The target is a TOBE domain-containing protein from Pseudomonadota: MNRIPGTRKGAVIETAIGPLPAPDGTPAGALTLCLRPEQIGTGKGGWDMGQARIMDAAFFGTHFRCQLAPVAAPELVLIAHLPPNARPEQGSTVCLSADPADLSIFEATR

The starting design is a 70-residue minibinder: SERARRLEEALLRAIRRAERRGLRGTSEYRTWRDMLESVREGYAEALYRYVRFLVKDPETLRELERIVDQ

Predicted starting complex, target first:
């Protein structure tokens, strides 16, 4: 499970890797955005998560499990399951996306 | 910025029209107010990316797109 800090700012959520439109029911204030590795992709998902460098890619039969460092926030390590046809390779850069509707969103604890 | 100011003015017009029509309880009205909050807090640039995902009313969307795309 990826955990991404964010803050609701009106109609959007701000994060270190870019803003996204706030889904209906998003609480105000500081948030934790949760996203499973299979919910991150390279297509058009509504949230442009920006470019990320592939730090490690391991083949698991049906997908590659990739460890990624976003260019905008390298300390925020993400795990994504990318399809084999994406041909993810260590050292390369990919553009990540996700659907905001797939997020589980929680108020951040103090 | 000039684009952010024009966006704020357009959102206020849409909000005021909805109020005159008794439409304060609609999801569209709440969205426009949330967007106005974003602009007033300094996050207009994020809205430029997402106007098409946030605004469902076609006339309002066309007005806002003209501002965003300048």

The site includes two stretches of the target, the strands and loop from Arg8 to Glu14 and the nonpolar run of Pro19, Leu20 and Pro21. The binder's second helix meets the loop at Gly10 and Ala11, while its third lies across the prolines. All structures and binding effects here are computed, and none has been measured. Each design is built on and compared with the best so far, called the template.

## Design 1: Along helix 3

Binder Tyr43 rests on target Lys9 and Glu14, Arg49 touches Pro19, and Tyr50 covers Pro19 to Pro21 while hydrogen bonding to the Pro19 backbone. What do p.Tyr43Trp, p.Arg49Gln and p.Tyr50Phe do?

The result is expected to be a weaker binder. Trp43 keeps the same partners, but Gln49 hardly reaches Pro19. Phe50 still covers the nonpolar run and adds Val12, yet has no hydroxyl to offer the backbone, a plausible part of the cost.

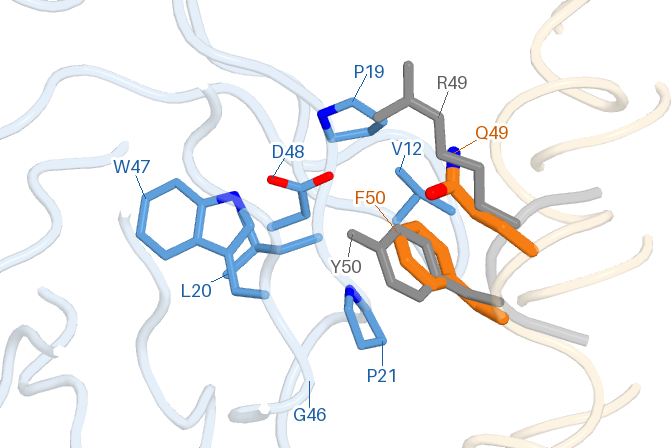
Substitutions p.Tyr50Phe and p.Arg49Gln near target Val12 and Pro19 to Pro21, with old side chains gray, new ones orange and target residues blue. In every panel, a dashed line is a polar contact in that particular model; some don't hold up in repeat predictions, and the text doesn't count them.

## Design 2: Around target Ala11

Binder Met35 and Leu54 touch target Ala11, Leu54 also meets Pro21, and Ser38 hydrogen bonds to the Lys9 and Ala11 backbone. How do p.Met35Leu, p.Ser38Ile and p.Leu54Phe fare?

A much weaker binder is predicted, with no reliable placement on the target. Isoleucine cannot replace serine's side-chain hydrogen bonds and may crowd the loop, though any of the three could be responsible.

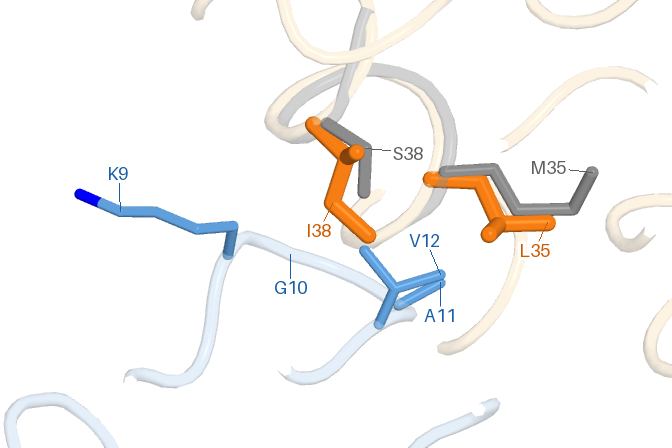
Substitutions p.Ser38Ile and p.Met35Leu, overlaid on the template's pose beside target Lys9 to Val12.

## Design 3: Lysine and glutamate

Binder Arg49 leans on target Pro19, and Phe53 on Gly46. What follows from p.Arg49Lys and p.Phe53Glu?

This design is expected to be a stronger binder and becomes the template. Lys49 forms a salt bridge with target Asp48, while Glu53 only grazes Pro21. The new charge pair is the likeliest reason, although the two substitutions are not tested apart.

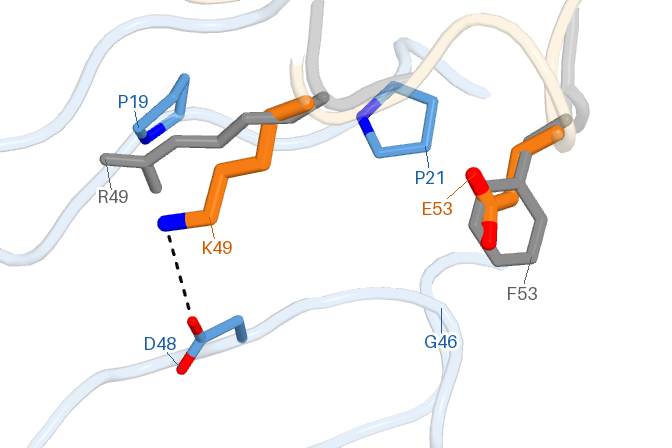
Substitutions p.Arg49Lys and p.Phe53Glu among target Pro19, Pro21, Gly46 and Asp48.

## Design 4: Positions 37 and 43

What happens with p.Glu37Lys and p.Tyr43Gln, where binder Glu37 touches target Gly10 and Tyr43 lies against Lys9 and Glu14?

Predicted binding weakens. Lys37 still touches Gly10, and Gln43 keeps Lys9 while hydrogen bonding to Glu14. These contacts do not explain the decline, but they show that an added hydrogen bond is no guarantee of progress.

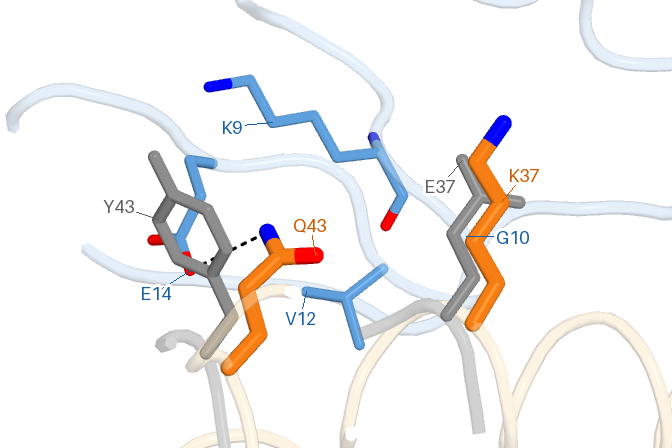
Substitutions p.Tyr43Gln and p.Glu37Lys beside target Lys9, Gly10 and Glu14.

## Design 5: Rings at 46 and 53

Binder Ala46 sits against target Val12 and Pro19, Lys49 pairs with Asp48, and Glu53 skims Pro21. What comes of p.Ala46Phe, p.Lys49Arg and p.Glu53Tyr?

The expectation is a much weaker binder. Phe46 adds target Leu20 and Pro21, Arg49 keeps the salt bridge, and Tyr53 reaches Pro21 and Pro100. Elsewhere, binder Ser38 loses its bond to Lys9, Met35 leaves Ala11, and Tyr43 shifts from Lys9 toward Val12. The ring at 46 may wedge the helices out of position.

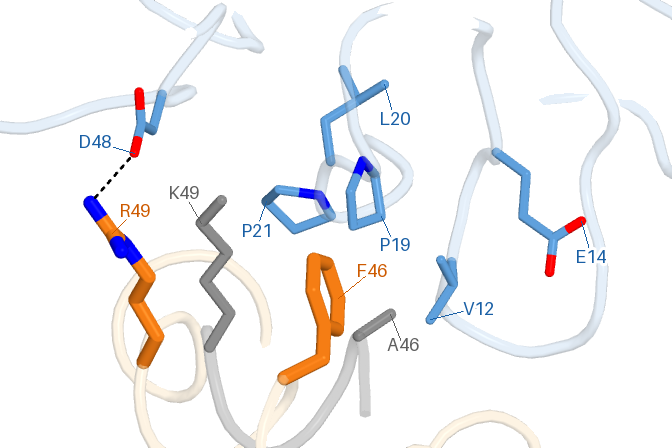
Substitutions p.Ala46Phe and p.Lys49Arg with target Val12, Pro19 to Pro21 and Asp48.

## Design 6: Across both contact helices

Binder Met35 touches target Ala11, Glu41 brushes Lys9 and Gly10, and Tyr50 now bonds to the backbone of both Pro19 and Asp48. Where do p.Met35Lys, p.Glu41Trp and p.Tyr50Phe lead?

They give a far weaker predicted binder whose position on the target is uncertain. Losing the tyrosine hydroxyl is one suspect, alongside the new charge at 35 and the bulk at 41.

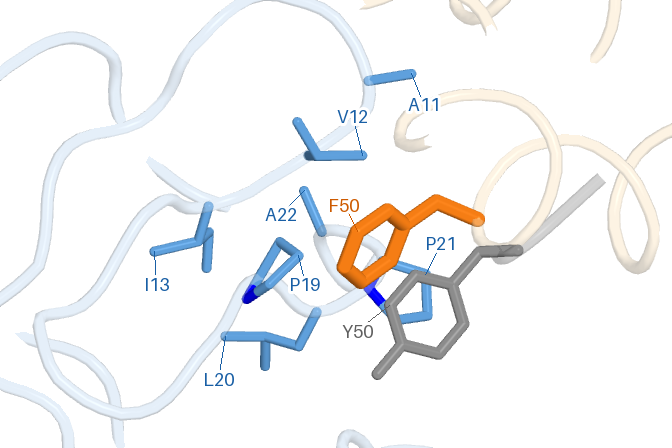
Substitution p.Tyr50Phe, superimposed on the template's pose near target Val12 and Pro19 to Pro21.

## Design 7: Moving a lysine

With binder Lys49 paired to target Asp48 and Glu53 at the fringe of Pro21, what is the effect of p.Lys49Thr and p.Glu53Lys?

This version is expected to bind more weakly. Thr49 makes no lasting contact, and Lys53 remains peripheral. The missing salt bridge probably matters, and a positive charge one helical turn away does not restore it.

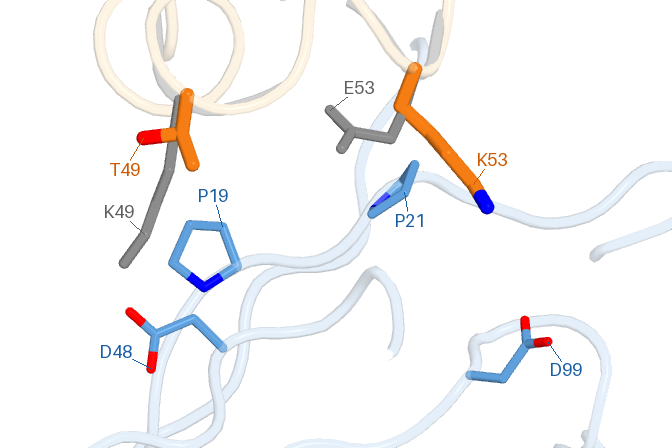
Substitutions p.Lys49Thr and p.Glu53Lys near target Pro19, Pro21, Asp48 and Asp99.

## Design 8: Rings at 46 and 49

Binder Ala46 faces target Val12 and Pro19, next to the pairing of Lys49 with target Asp48. How does the site take p.Ala46Trp and p.Lys49Tyr?

Predicted binding falls steeply. Trp46 finds no partners beyond alanine's, Tyr49 has no stable contact, and binder Tyr43 trades its Glu14 packing for a hydrogen bond to Lys9. Crowding at 46 likely compounds the loss of the charge pair.

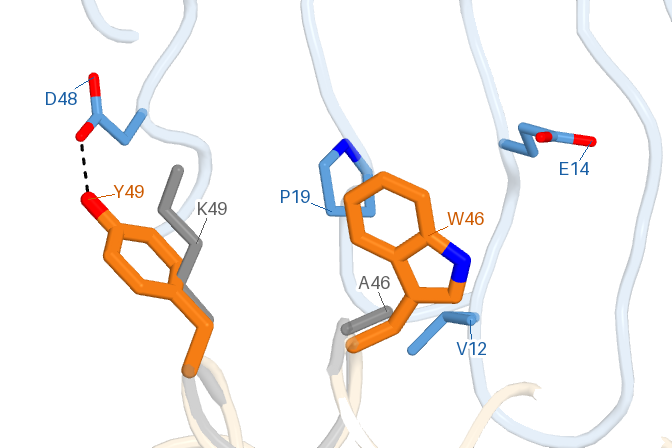
Substitutions p.Ala46Trp and p.Lys49Tyr with target Val12, Glu14, Pro19 and Asp48.

## Design 9: Positions 37, 43 and 51

Binder Glu37 touches target Gly10, Tyr43 covers Lys9 and Glu14, and Val51 has no regular target partner. What do p.Glu37Asp, p.Tyr43Ala and p.Val51Ile bring?

A stronger binder is expected, and all three enter the template. Ala43 still touches Lys9 and Glu14, and binder Glu41 settles onto Lys9. Asp37 scarcely meets Gly10, Ile51 stays off the target, and binder Met35 and Leu54 lose Ala11 and Pro21 respectively. Removing the ring may let the helices sit more comfortably around Lys9, though the credit cannot be divided.

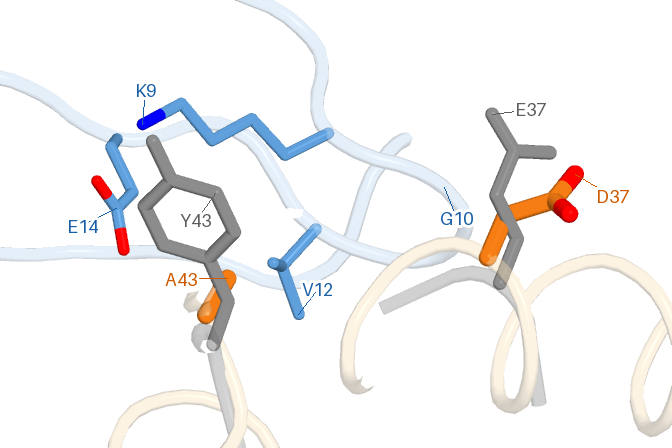
Substitutions p.Tyr43Ala and p.Glu37Asp beside target Lys9, Gly10 and Glu14.

## Design 10: Away from the interface

Binder Leu12 in helix 1, Thr26 in a loop and Val39 in helix 2 make no sustained contact with the target. Do p.Leu12Arg, p.Thr26Ser and p.Val39Leu matter?

Together they yield a stronger predicted binder, which becomes the template. The new residues do not engage the target either, so contacts cannot explain the gain. An effect on the binder's own fold is possible.

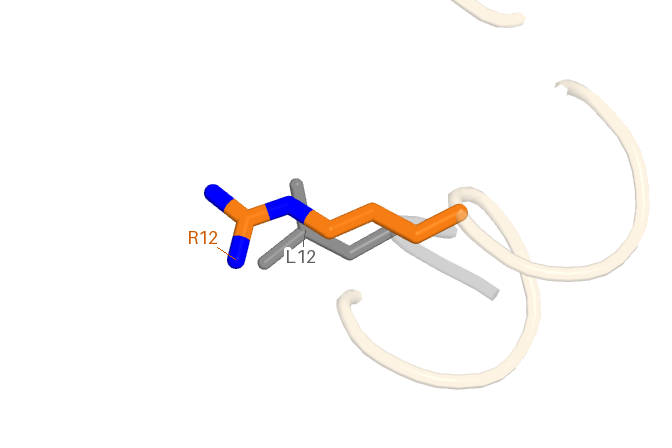
Substitution p.Leu12Arg, with no target residue near enough to be drawn.

## Design 11: Positions 34, 41 and 54

Binder Asp34 forms a salt bridge with target Arg8, rests on Gly10 and Ala11, and shares a backbone hydrogen bond with Ala11. Binder Glu41 touches Lys9, and Leu54 touches Ala11. What about p.Asp34Ile, p.Glu41Asp and p.Leu54Tyr?

This is expected to be a much weaker binder. Ile34 stays on the loop but loses both polar links, while Asp41 keeps Lys9. Tyr54 gains hydrogen bonds to the target backbone at Ala11 and Ala22, which apparently cannot make up for the aspartate and may bring strain of their own.

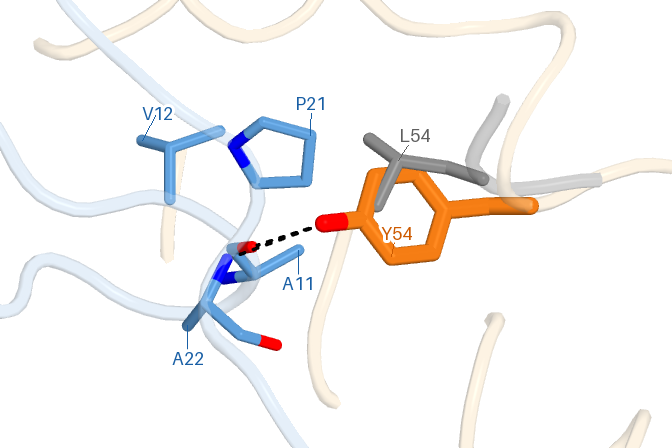
Substitution p.Leu54Tyr among target Ala11, Val12, Pro21 and Ala22.

## Design 12: Aromatics at 41 and 50

Binder Glu41 lies on target Lys9, and Tyr50 links the Pro19 and Asp48 backbones. How do p.Glu41Tyr and p.Tyr50Phe play out?

Modelled binding is much weaker. Both rings retain the earlier packing, but the hydrogen bonds from 50 vanish, as does the salt bridge from binder Lys49 to Asp48. The hydroxyl may organize this whole corner. Every design with Phe50 loses ground, although each carries other substitutions too.

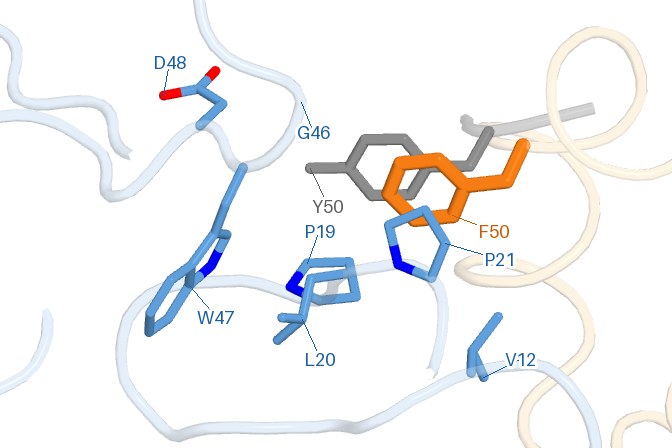
Substitution p.Tyr50Phe near target Pro19 to Pro21 and Gly46 to Asp48.

## Design 13: Two tyrosines and an arginine

Binder Ala43 now touches only target Lys9, Lys49 pairs with Asp48, and Leu54 meets Ala11. What results from p.Ala43Tyr, p.Lys49Arg and p.Leu54Tyr?

The prediction is a far weaker binder. Tyr43 hydrogen bonds to Glu14 and Tyr54 to the Ala11 backbone, but Arg49 loses the salt bridge and binder Glu41 leaves Lys9. The larger side chains may win their bonds at the expense of overall fit.

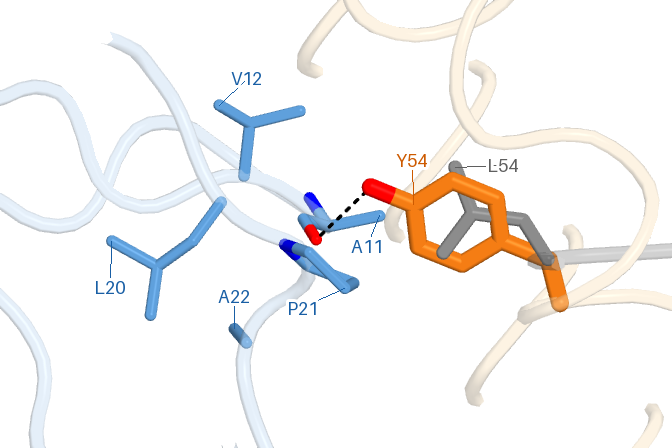
Substitution p.Leu54Tyr beside target Ala11, Val12 and Leu20 to Ala22.

## Design 14: Serine, histidine and proline

Binder Ala43 contacts target Lys9, Lys49 holds Asp48, and Glu53 just reaches Pro21. How does helix 3 respond to p.Ala43Ser, p.Lys49His and p.Glu53Pro?

Much weaker binding is expected, and no dependable arrangement of the complex emerges. Proline lacks the backbone hydrogen donor a helix uses and may distort it, while a mostly neutral histidine is a poor stand-in for lysine.

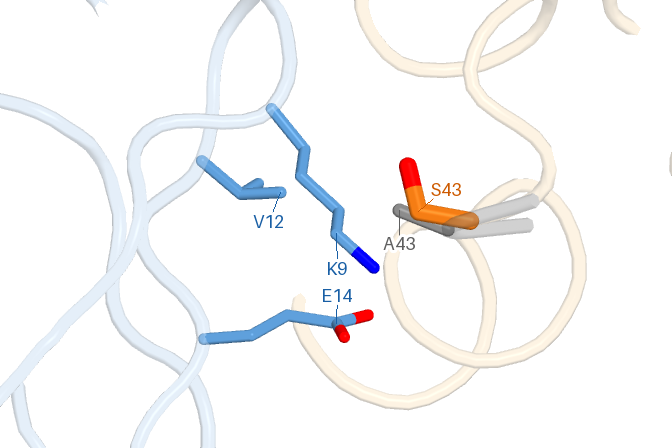
Substitution p.Ala43Ser, placed on the template's pose near target Lys9, Val12 and Glu14.

## Design 15: Positions 41, 46 and 49

Binder Glu41 meets target Lys9, Ala46 meets Val12 and Pro19, and Lys49 meets Asp48. What changes with p.Glu41Val, p.Ala46Met and p.Lys49His?

The design comes out as a weaker predicted binder. Val41 keeps Lys9 and Met46 extends to Glu14, but His49 only brushes Asp48 and binder Ala43 loses Lys9. The absent salt bridge is a likely cause. Flexible methionine may be easier to accommodate at 46 than a ring.

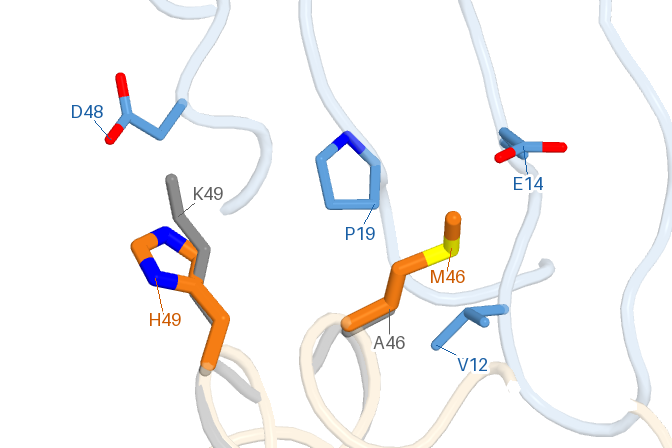
Substitutions p.Ala46Met and p.Lys49His with target Val12, Glu14, Pro19 and Asp48.

## Design 16: An amide at the loop

Binder Ser38 bonds to the target backbone at Lys9 and Ala11, Lys49 pairs with Asp48, and Glu53 skirts Pro21. What is the effect of p.Ser38Asn, p.Lys49Arg and p.Glu53Tyr?

A weaker binder is expected. Asn38 preserves the hydrogen bonds and adds Gly10, and Tyr53 reaches Pro21 and Pro100, but Arg49 makes no salt bridge. Binder Asp34 loses its backbone bond, and Glu41 and Ala43 leave Lys9, suggesting that the longer amide nudges the binder off the loop.

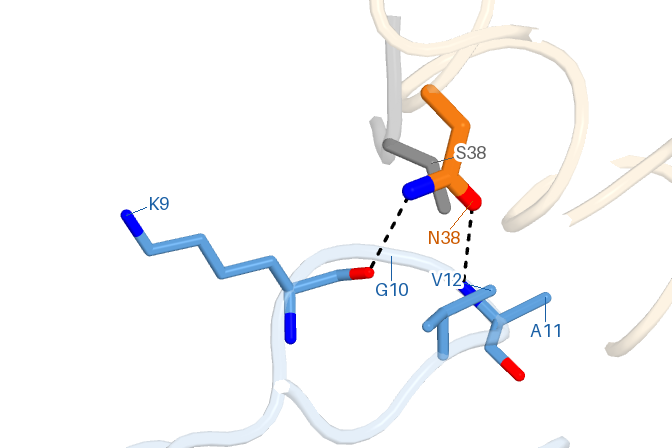
Substitution p.Ser38Asn against target Lys9 to Val12.

## Design 17: Positions 31, 34 and 43

Binder Thr31 grazes target Ala11, Asp34 engages Arg8 and the loop, and Ala43 touches Lys9. Where do p.Thr31Arg, p.Asp34Ile and p.Ala43Gly leave the design?

It is predicted to bind far more weakly and cannot be placed with confidence. Ile34 removes the charge partner of target Arg8, which Arg31 might repel, and glycine could loosen helix 3.

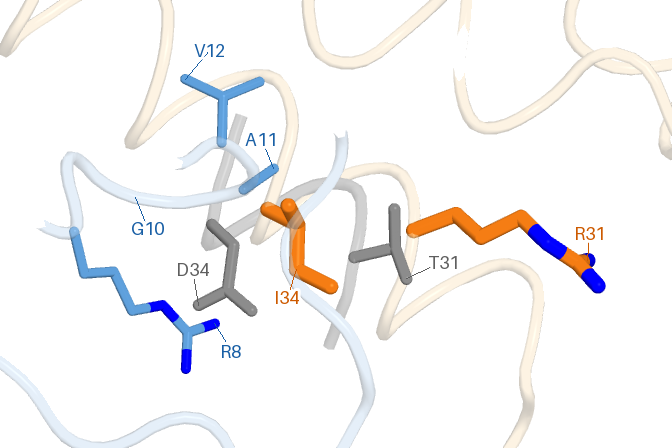
Substitutions p.Asp34Ile and p.Thr31Arg, overlaid on the template's pose by target Arg8, Gly10 and Ala11.

## Design 18: Along helix 2

Binder Thr31 and Asp37 make only glancing contact with target Ala11 and Gly10 respectively. What do p.Thr31His and p.Asp37Lys do?

Expected binding is about the same, so the template stays. His31 remains marginal, Lys37 rests on Gly10, and binder Leu54 loses Ala11. These edge positions seem to tolerate some variety, including a charge reversal.

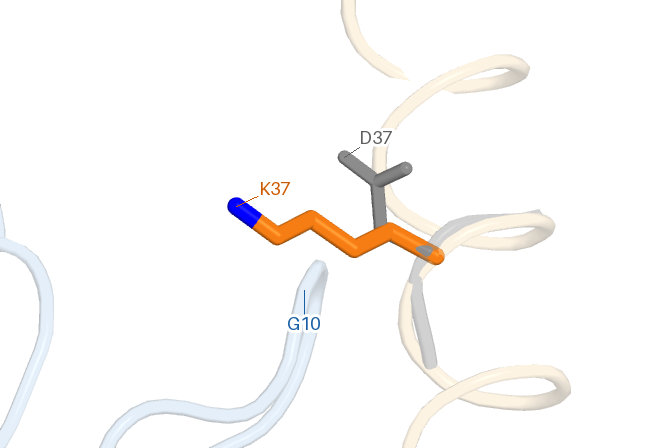
Substitution p.Asp37Lys next to target Gly10.

## What this target wants

The best overall is design 10, expected to be a much stronger binder than the start: SERARRLEEALRRAIRRAERRGLRGSSEYRTWRDMLDSLREGAAEALYKYIRELVKDPETLRELERIVDQ

It carries p.Arg49Lys and p.Phe53Glu from design 3, p.Glu37Asp, p.Tyr43Ala and p.Val51Ile from design 9, and its own p.Leu12Arg, p.Thr26Ser and p.Val39Leu. Its interface is predicted with confidence.

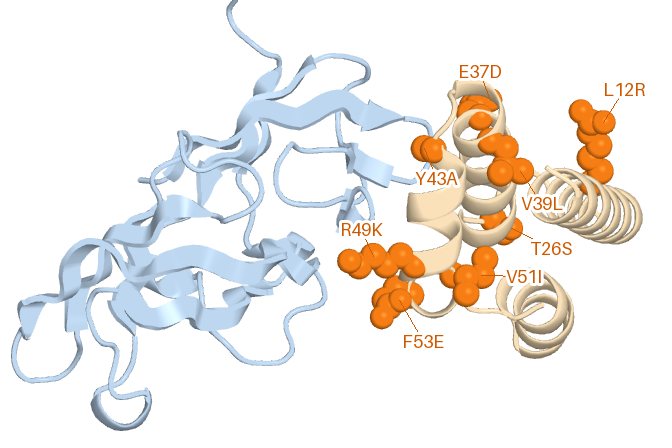
The final complex, with the target pale blue, the binder pale orange and side chains that differ from the start as orange spheres.

Because substitutions come in groups, preferences at single positions are inferences. On binder helix 2, the predictions favor compact polar residues: aspartate at 34 to pair with target Arg8, and serine at 38 to bond to the Lys9 and Ala11 backbone. Binder Glu41 and a small alanine at 43 rest against target Lys9.

Further along helix 3, they favor alanine at 46 against target Val12 and Pro19, and leucine at 54 by Ala11. Lysine at 49 pairs with target Asp48 more consistently than arginine does. Tyrosine at 50 supplies both a ring for Pro19 to Pro21 and a hydroxyl for the target backbone.

The predictions argue against rings at 46 or 54, larger residues at 38, proline within helix 3, and giving up either salt bridge or the hydroxyl at 50. Extra contacts from bulky side chains tend to count for less than keeping these polar links in place.